# Reading an antibody interface through its substitutions

The target is an HTH cro/C1-type domain-containing protein from Microbacterium: MADAVRSALAASGHTERWLAARASLDRDDLRDKLALRTDFTVTDLADIAVALGIPIASLFPQSSGDVSRASDHQR

The starting antibody Fv, numbered sequentially along each chain, is: VH: QVQLVQSGAEVKKPGASVKVSCKASGYTFTDYYIHWVRQAPGQGLEWMGYINPYNGDTEYNQKFKDRVTMTRDTSTSTVYMELSSLRSEDTAVYYCARSIPGLFSFRYWGQGTLVTVSS VL: DVVMTQSPLSLPVTLGQPASISCRSSQSLLKSDGSNRLHWFQQRPGQSPRRLIYKASSRSSGVPDRFSGSGSGTDFTLKISRVEAEDVGVYYCSQDLEGTATFGGGTKVEIK

Co-folded model of the target and the binder:
């Protein structure tokens, strides 16, 4: 999850500061999750996906950032 | 590395005012709200309000609205909470705590400032 | 106004046994973004509050995994899977649904 979030954020060109604000996370809490000190929750990934404009499925460990978004969601 | 350091203990008489400071370090001062939360001896936590250090906007708990004023000095990265018309019920430890504007999860807290109001 | 009710007020526990603390709100804390605006704090004797859990289930960095939060809407639970001596203190929930904050009345955990 952390690698998928980092890759998606890099592709967006936005900062961690920007993402934390849009996902309603303290910036230090987001940093902890990205550094694998704490886990991402499903709600975290949903908020991040909405902020970045990407499918939530692309953030799960069993999917790369792009591969499963459309077919897995049916939405 | 984030620190919130508060001013020292105060002893006041009823009817006086007290002004407690909270100096922030280790982060961009104007990006985060500072809240004040008090705790009377043996009692629970009571939220008093916040200030947005970027523009000075405040939101106060209605209980304190007529007696509390929160201010900031961006040149010293310091927030102040002033409580006027003190009474014995205002004896408490006063904490500052940091949040982002959209989520009051209070990741960081000051060490607390004891204010004692006695006749 | 959102009223936060904690139970029990006092929770004597045996070392190594589980503990469970309840927090109930007078209205749903589930925000439109899917997050529950409920947070848990620990206050050890003589110390400032320490955040344990935010958004109902997110554990703070440095908080042992024996602490977990669950619940949604109006009913929330903090669990300690195996109580240790250092877990003595008062636990508070808080809400921040609509731009203000309210704390629960606290639950005192003590070793019996």

The target site spans a loop, S24 to D26, an acidic helical stretch carrying D28, D29 and D32, and neighbours including K33, T38 and D47. Every structure and binding effect here is computed, and none has been measured. Each candidate modifies the incumbent, the best design so far.

## Candidate 1

If we make light Y54R + S60Y, do we lose predicted affinity? Yes, sharply, and no reliable pose emerges. Framework Y54 packs against target D29 and hydrogen-bonds to target K33, which might repel arginine. Tyrosine also adds bulk where light S60 grazes target T38.

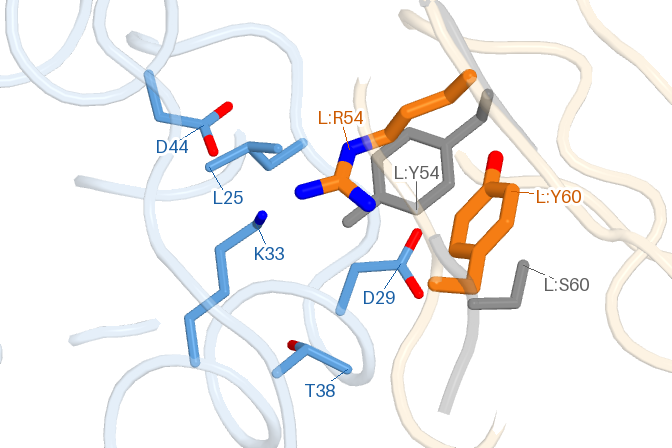
Light Y54R + S60Y overlaid on the earlier pose near target D29, K33 and T38, with old side chains gray, new ones orange and target residues blue. Here and below, any dashes link polar atoms that lie close in one sampled model; only those that persist from model to model count as bonds in the text.

## Candidate 2

Would light S58N + S60T be worth keeping? Yes, predicted binding improves, making this the incumbent. In CDR-L2, N58 hydrogen-bonds to target K33, which serine scarcely reaches, while T60 still only brushes target T38. The longer amide may outweigh the loss of the light Y54 bond to K33 and the light K55 salt bridge to target D47.

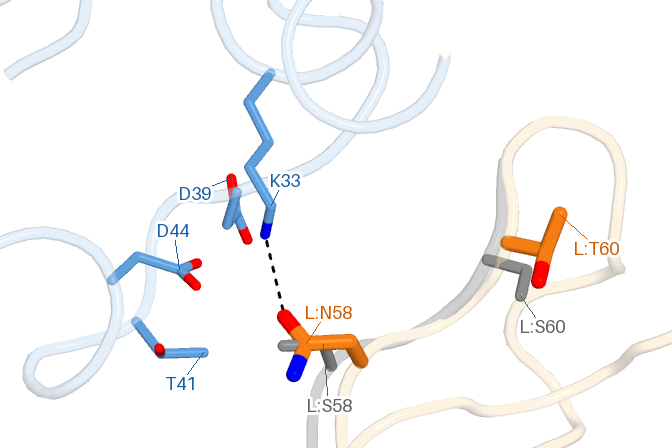
Light S58N + S60T near target K33, T41 and D44.

## Candidate 3

Does heavy G102Q + light S61I raise affinity? Yes, in the model, and both carry forward. In CDR-H3, Q102 packs against target A21 and S24, where glycine hardly touches. Light I61 extends serine's contact with target D32 to R37 and T38. Heavy L103 and light R37 also engage target S24, so broader coverage plausibly explains the gain.

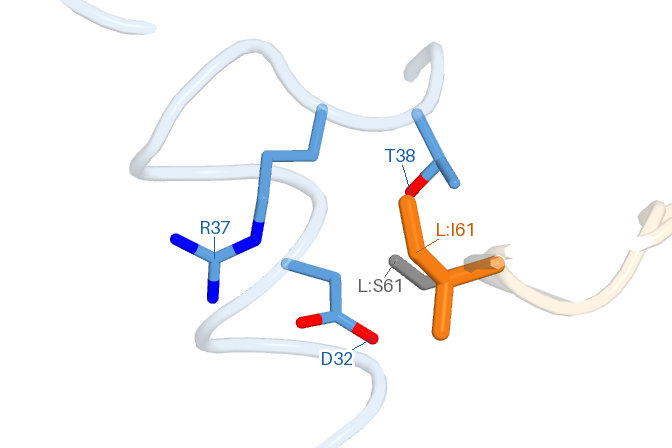
Light S61I beside target D32, R37 and T38.

## Candidate 4

Does heavy Y108K + light Y54F gain or lose affinity? Neither, by prediction, so the incumbent stays. Heavy K108 gives up tyrosine's hydrogen bond and packing with target D28, while light F54 still rests against target D29. Both hydroxyls appear dispensable here.

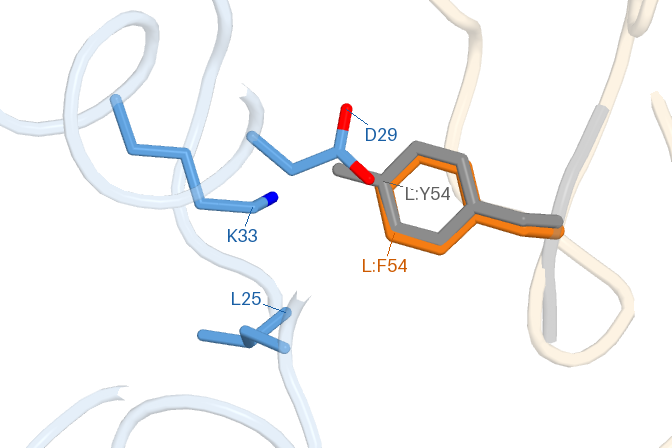
Light Y54F near target L25, D29 and K33.

## Candidate 5

If we make heavy R107Y + light N58D, does predicted affinity fall? Yes, steeply, leaving the pose uncertain. Heavy R107 forms salt bridges with target D29 and D32 and hydrogen-bonds to the D28 backbone. Tyrosine cannot supply that charge, and light D58 adds acid to an already acidic site.

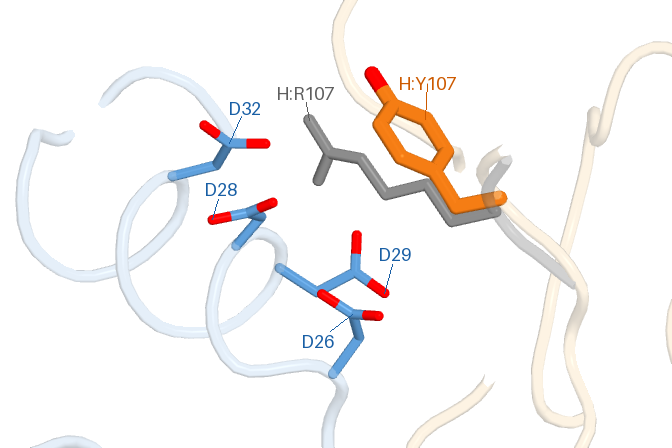
Heavy R107Y overlaid on the earlier pose near target D28, D29 and D32.

## Candidate 6

Would heavy I100A + Q102M be worth adopting? No, computed binding declines greatly, with no dependable pose. Alanine probably underfills the space where I100 meets target S24, L25 and D26, while methionine removes the polar tip of Q102 beside target A21 and S24.

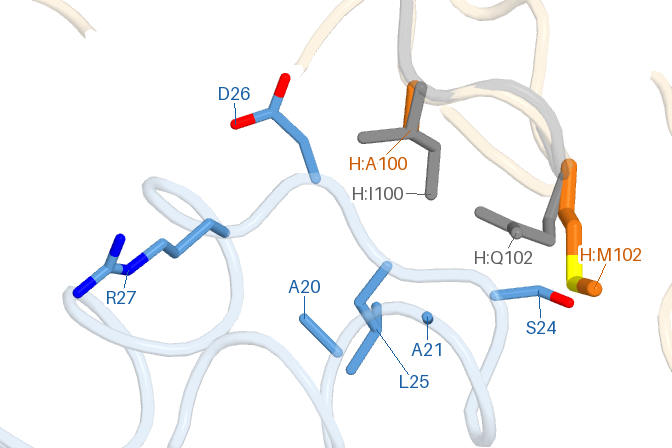
Heavy I100A + Q102M overlaid on the earlier pose near target A21, S24 and L25.

## Candidate 7

Does heavy R107Y + light Y54L improve affinity? No, predicted affinity plunges, and the model cannot place the antibody confidently. The arginine salt bridges are again impossible, and leucine replaces the ring against target D29. Either could contribute.

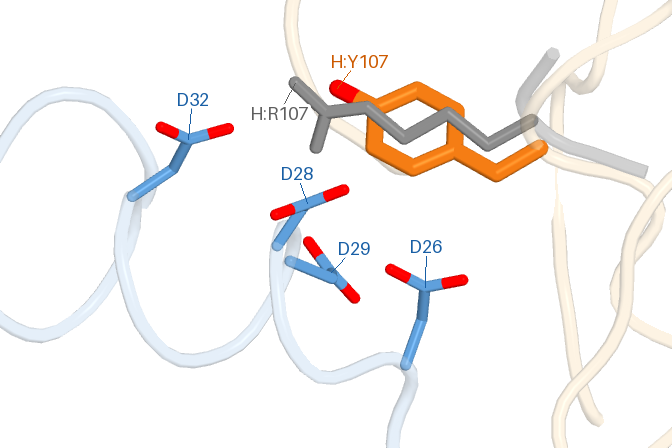
Heavy R107Y with target D28, D29 and D32.

## Candidate 8

Which way does heavy S105K + light K55Q move predicted affinity? Far down, without a trustworthy pose. Light K55 donates hydrogen bonds to the backbone of target A23 and S24, which neutral glutamine may do less well. Heavy S105 has no stable target contact, but lysine might crowd its surroundings.

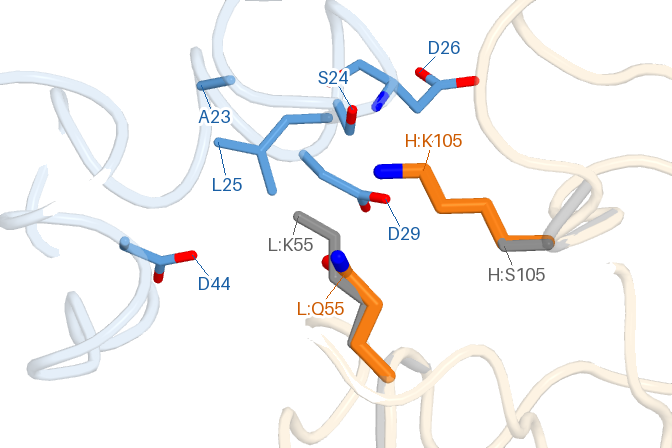
Light K55Q + heavy S105K overlaid on the earlier pose near target A23, S24 and D26.

## Candidate 9

If we make heavy I100V + light R37A, do we lose affinity? Yes, the predicted loss is large and the pose unresolved. Valine shortens the side chain against the target loop, and alanine in CDR-L1 removes a hydrogen bond to target S24, perhaps loosening that loop from both sides.

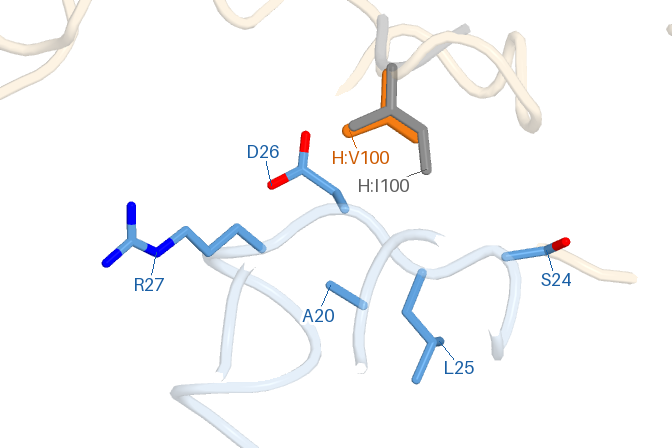
Heavy I100V overlaid on the earlier pose near target S24, L25 and D26.

## Candidate 10

Would light N58S + I61S be worth keeping? No, modelled binding is much worse, with no convincing pose. These reversions shorten the side chains reaching target K33, D32, R37 and T38. Those contacts probably matter, though earlier designs dock with both serines, so the size of the drop is unexplained.

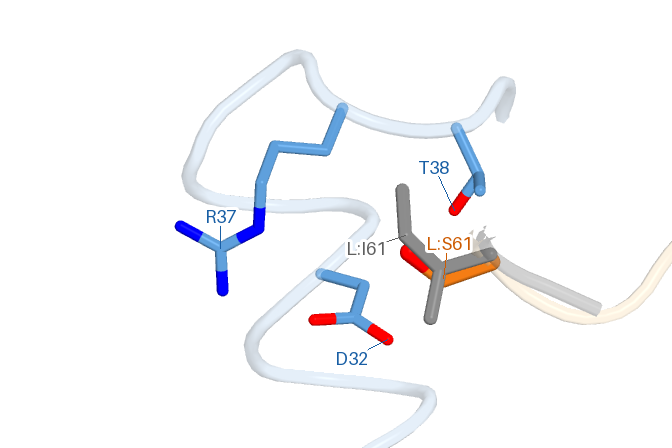
Light I61S overlaid on the earlier pose near target D32, R37 and T38.

## Candidate 11

Does heavy Q102G + L103Q bring a gain? No, it greatly reduces predicted affinity. Glycine abandons target A21 and S24, Q103 trades packing for a hydrogen bond to the S24 backbone, and light R37 loses its bond to S24. The new bond apparently cannot compensate.

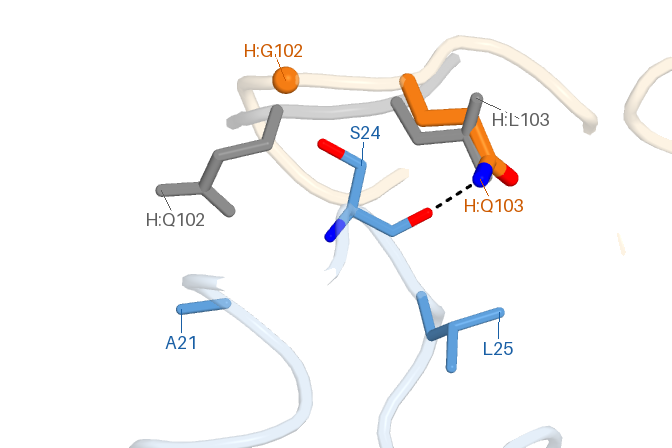
Heavy Q102G + L103Q near target A21, S24 and L25.

## Candidate 12

Does heavy R107D + light R59K gain or lose? It loses much of its predicted affinity and has no credible pose. Aspartate facing target D29 and D32 likely turns attraction into repulsion. The light substitution looks milder, keeping its charge where R59 only skims target T38.

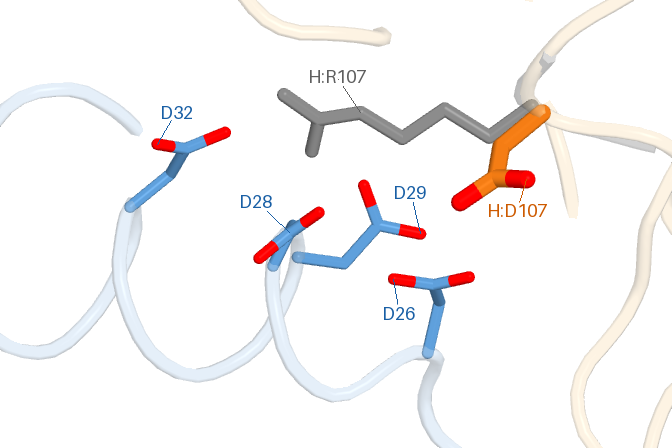
Heavy R107D overlaid on the earlier pose near target D28, D29 and D32.

## Candidate 13

If we make heavy I100V + light R37F, does affinity suffer? Yes, severely in the prediction, and docking is uncertain. Phenylalanine offers bulk but cannot hydrogen-bond to target S24. Because valine again replaces heavy I100, we cannot separate their effects.

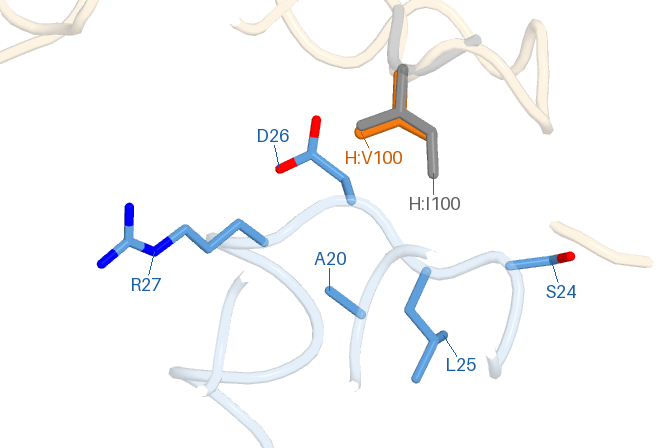
Heavy I100V overlaid on the earlier pose beside target S24, L25 and D26.

## Candidate 14

Would heavy D31T + light N58E be worth adopting? No, predicted binding drops a long way. In CDR-H1, T31 exchanges a salt bridge with target R17 for a hydrogen bond to target R27. Light E58 gains a salt bridge to target K33 and a hydrogen bond to T41, but approaches target D44. That repulsion and the lost bridge may outweigh the additions.

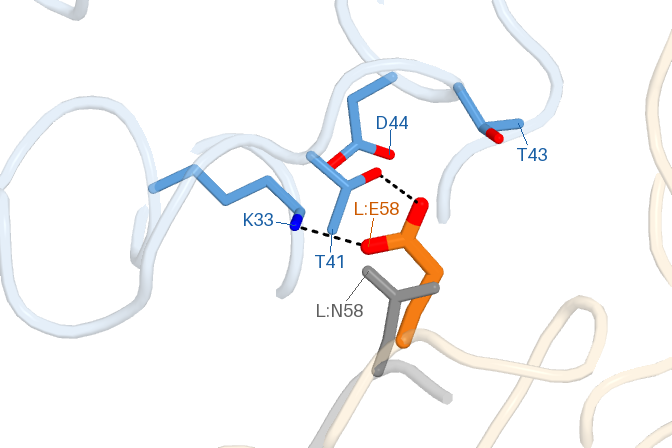
Light N58E near target K33, T41 and D44.

## Candidate 15

Does light D33L + T60S raise affinity? Yes, predicted affinity improves, and this becomes the incumbent. Light D33 presses its negative charge against target D47. Leucine makes only glancing contact, and light S35 now hydrogen-bonds to D47. Neither residue at light 60 holds a target contact, so relieved repulsion is the likelier explanation.

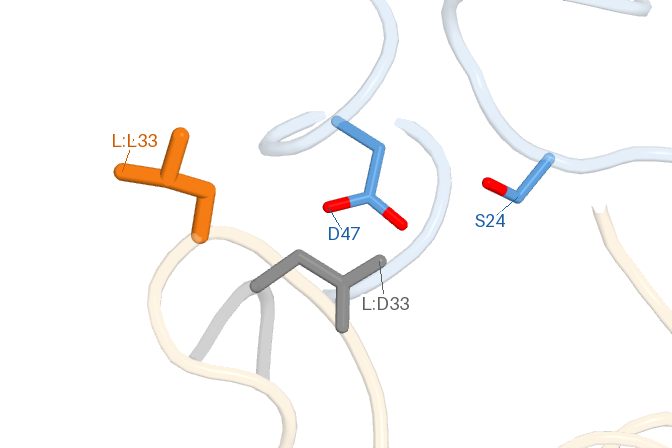
Light D33L near target S24 and D47.

## Candidate 16

Which way does heavy I100L + Y108N move affinity? Strongly downward in the model, with no assured pose. Leucine branches differently against the target loop, and asparagine may not reach target D28. Candidate 4 tolerates losing heavy Y108, which casts more suspicion on leucine.

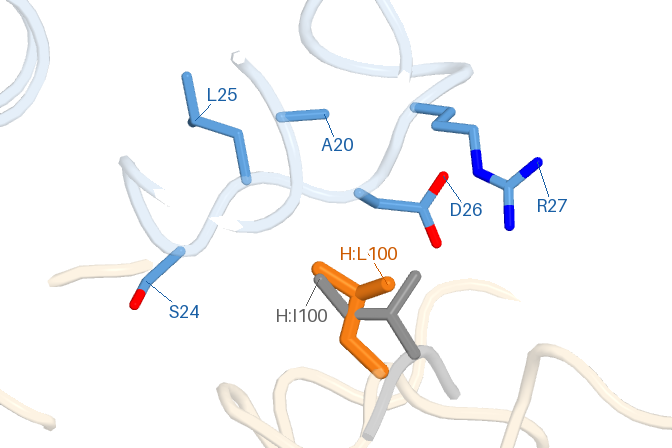
Heavy I100L overlaid on the earlier pose near target S24, L25 and D26.

## Candidate 17

If we make heavy R107K + light S35D, do we lose predicted affinity? Yes, substantially. The pose shifts, heavy K107 holds no lasting target contact, and heavy Q102 leaves target S24. Light D35 loses serine's bond to target D47 and just grazes target L36. Acid near D47 may be repelled, and lysine may lack arginine's bridging geometry.

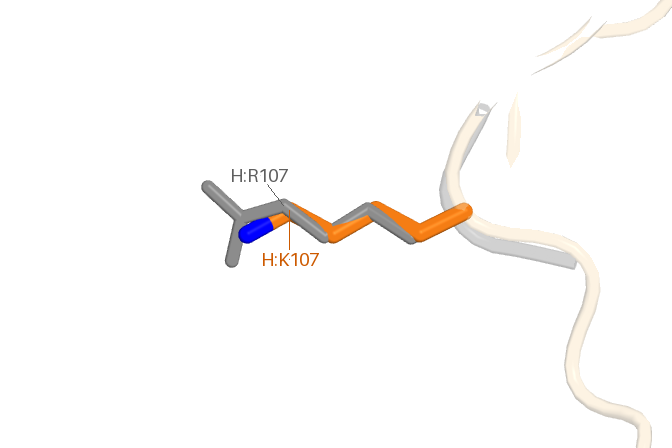
Heavy R107K, with the old binder overlaid on the new pose and no target residue close enough to draw.

## Candidate 18

Would heavy R107E + light Y54S be worth keeping? No, computed binding is far weaker. Heavy E107 lies near like-charged target D26, and light S54 leaves target D29. The shifted pose brings heavy Y32 onto D26 but breaks salt bridges from heavy D31 to target R17 and heavy R98 to target D28. Repulsion and lost packing probably combine.

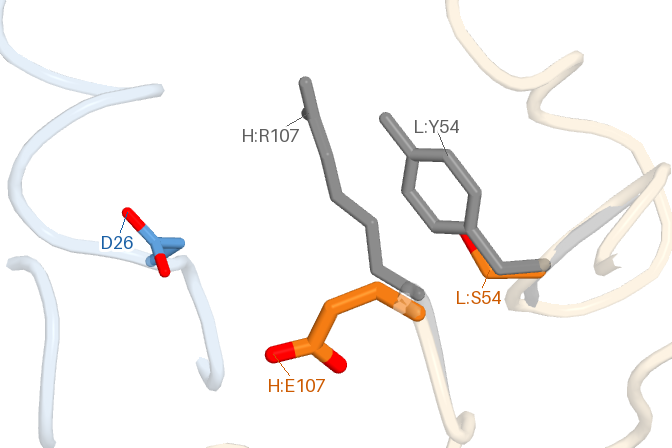
Heavy R107E + light Y54S near target D26, with the old binder overlaid on the new pose.

## What this target wants

Candidate 15 is the best overall, predicted to bind far better than the start through a confidently modelled interface. It carries heavy G102Q and light D33L + S58N + S61I: VH: QVQLVQSGAEVKKPGASVKVSCKASGYTFTDYYIHWVRQAPGQGLEWMGYINPYNGDTEYNQKFKDRVTMTRDTSTSTVYMELSSLRSEDTAVYYCARSIPQLFSFRYWGQGTLVTVSS VL: DVVMTQSPLSLPVTLGQPASISCRSSQSLLKSLGSNRLHWFQQRPGQSPRRLIYKASNRSIGVPDRFSGSGSGTDFTLKISRVEAEDVGVYYCSQDLEGTATFGGGTKVEIK

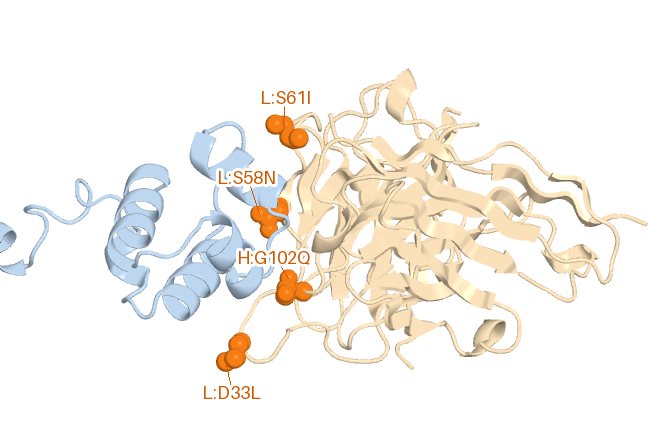
The final complex, with the target pale blue, the binder pale orange and side chains differing from the start as orange spheres.

Since substitutions come in pairs, individual preferences are inferences. The predictions favor positive charge against the target's acids: heavy R107 at D29 and D32, heavy R98 at D26 and D28, and light R51 at D29. Heavy D31 complements target R17 and R27.

Around target S24, they favor packing from heavy I100, Q102 and L103, with hydrogen bonds from light R37 and K55, the latter also pairing with target D47. Elsewhere on the light chain, they favor a ring at 54, a neutral amide at 58 for target K33 and D44, and isoleucine at 61 against target D32, R37 and T38.

They disfavor acids at light 33, 35 and 58, near target D47 and D44. Every candidate replacing heavy I100 or R107 is predicted to bind far worse, even when the replacement is chemically similar.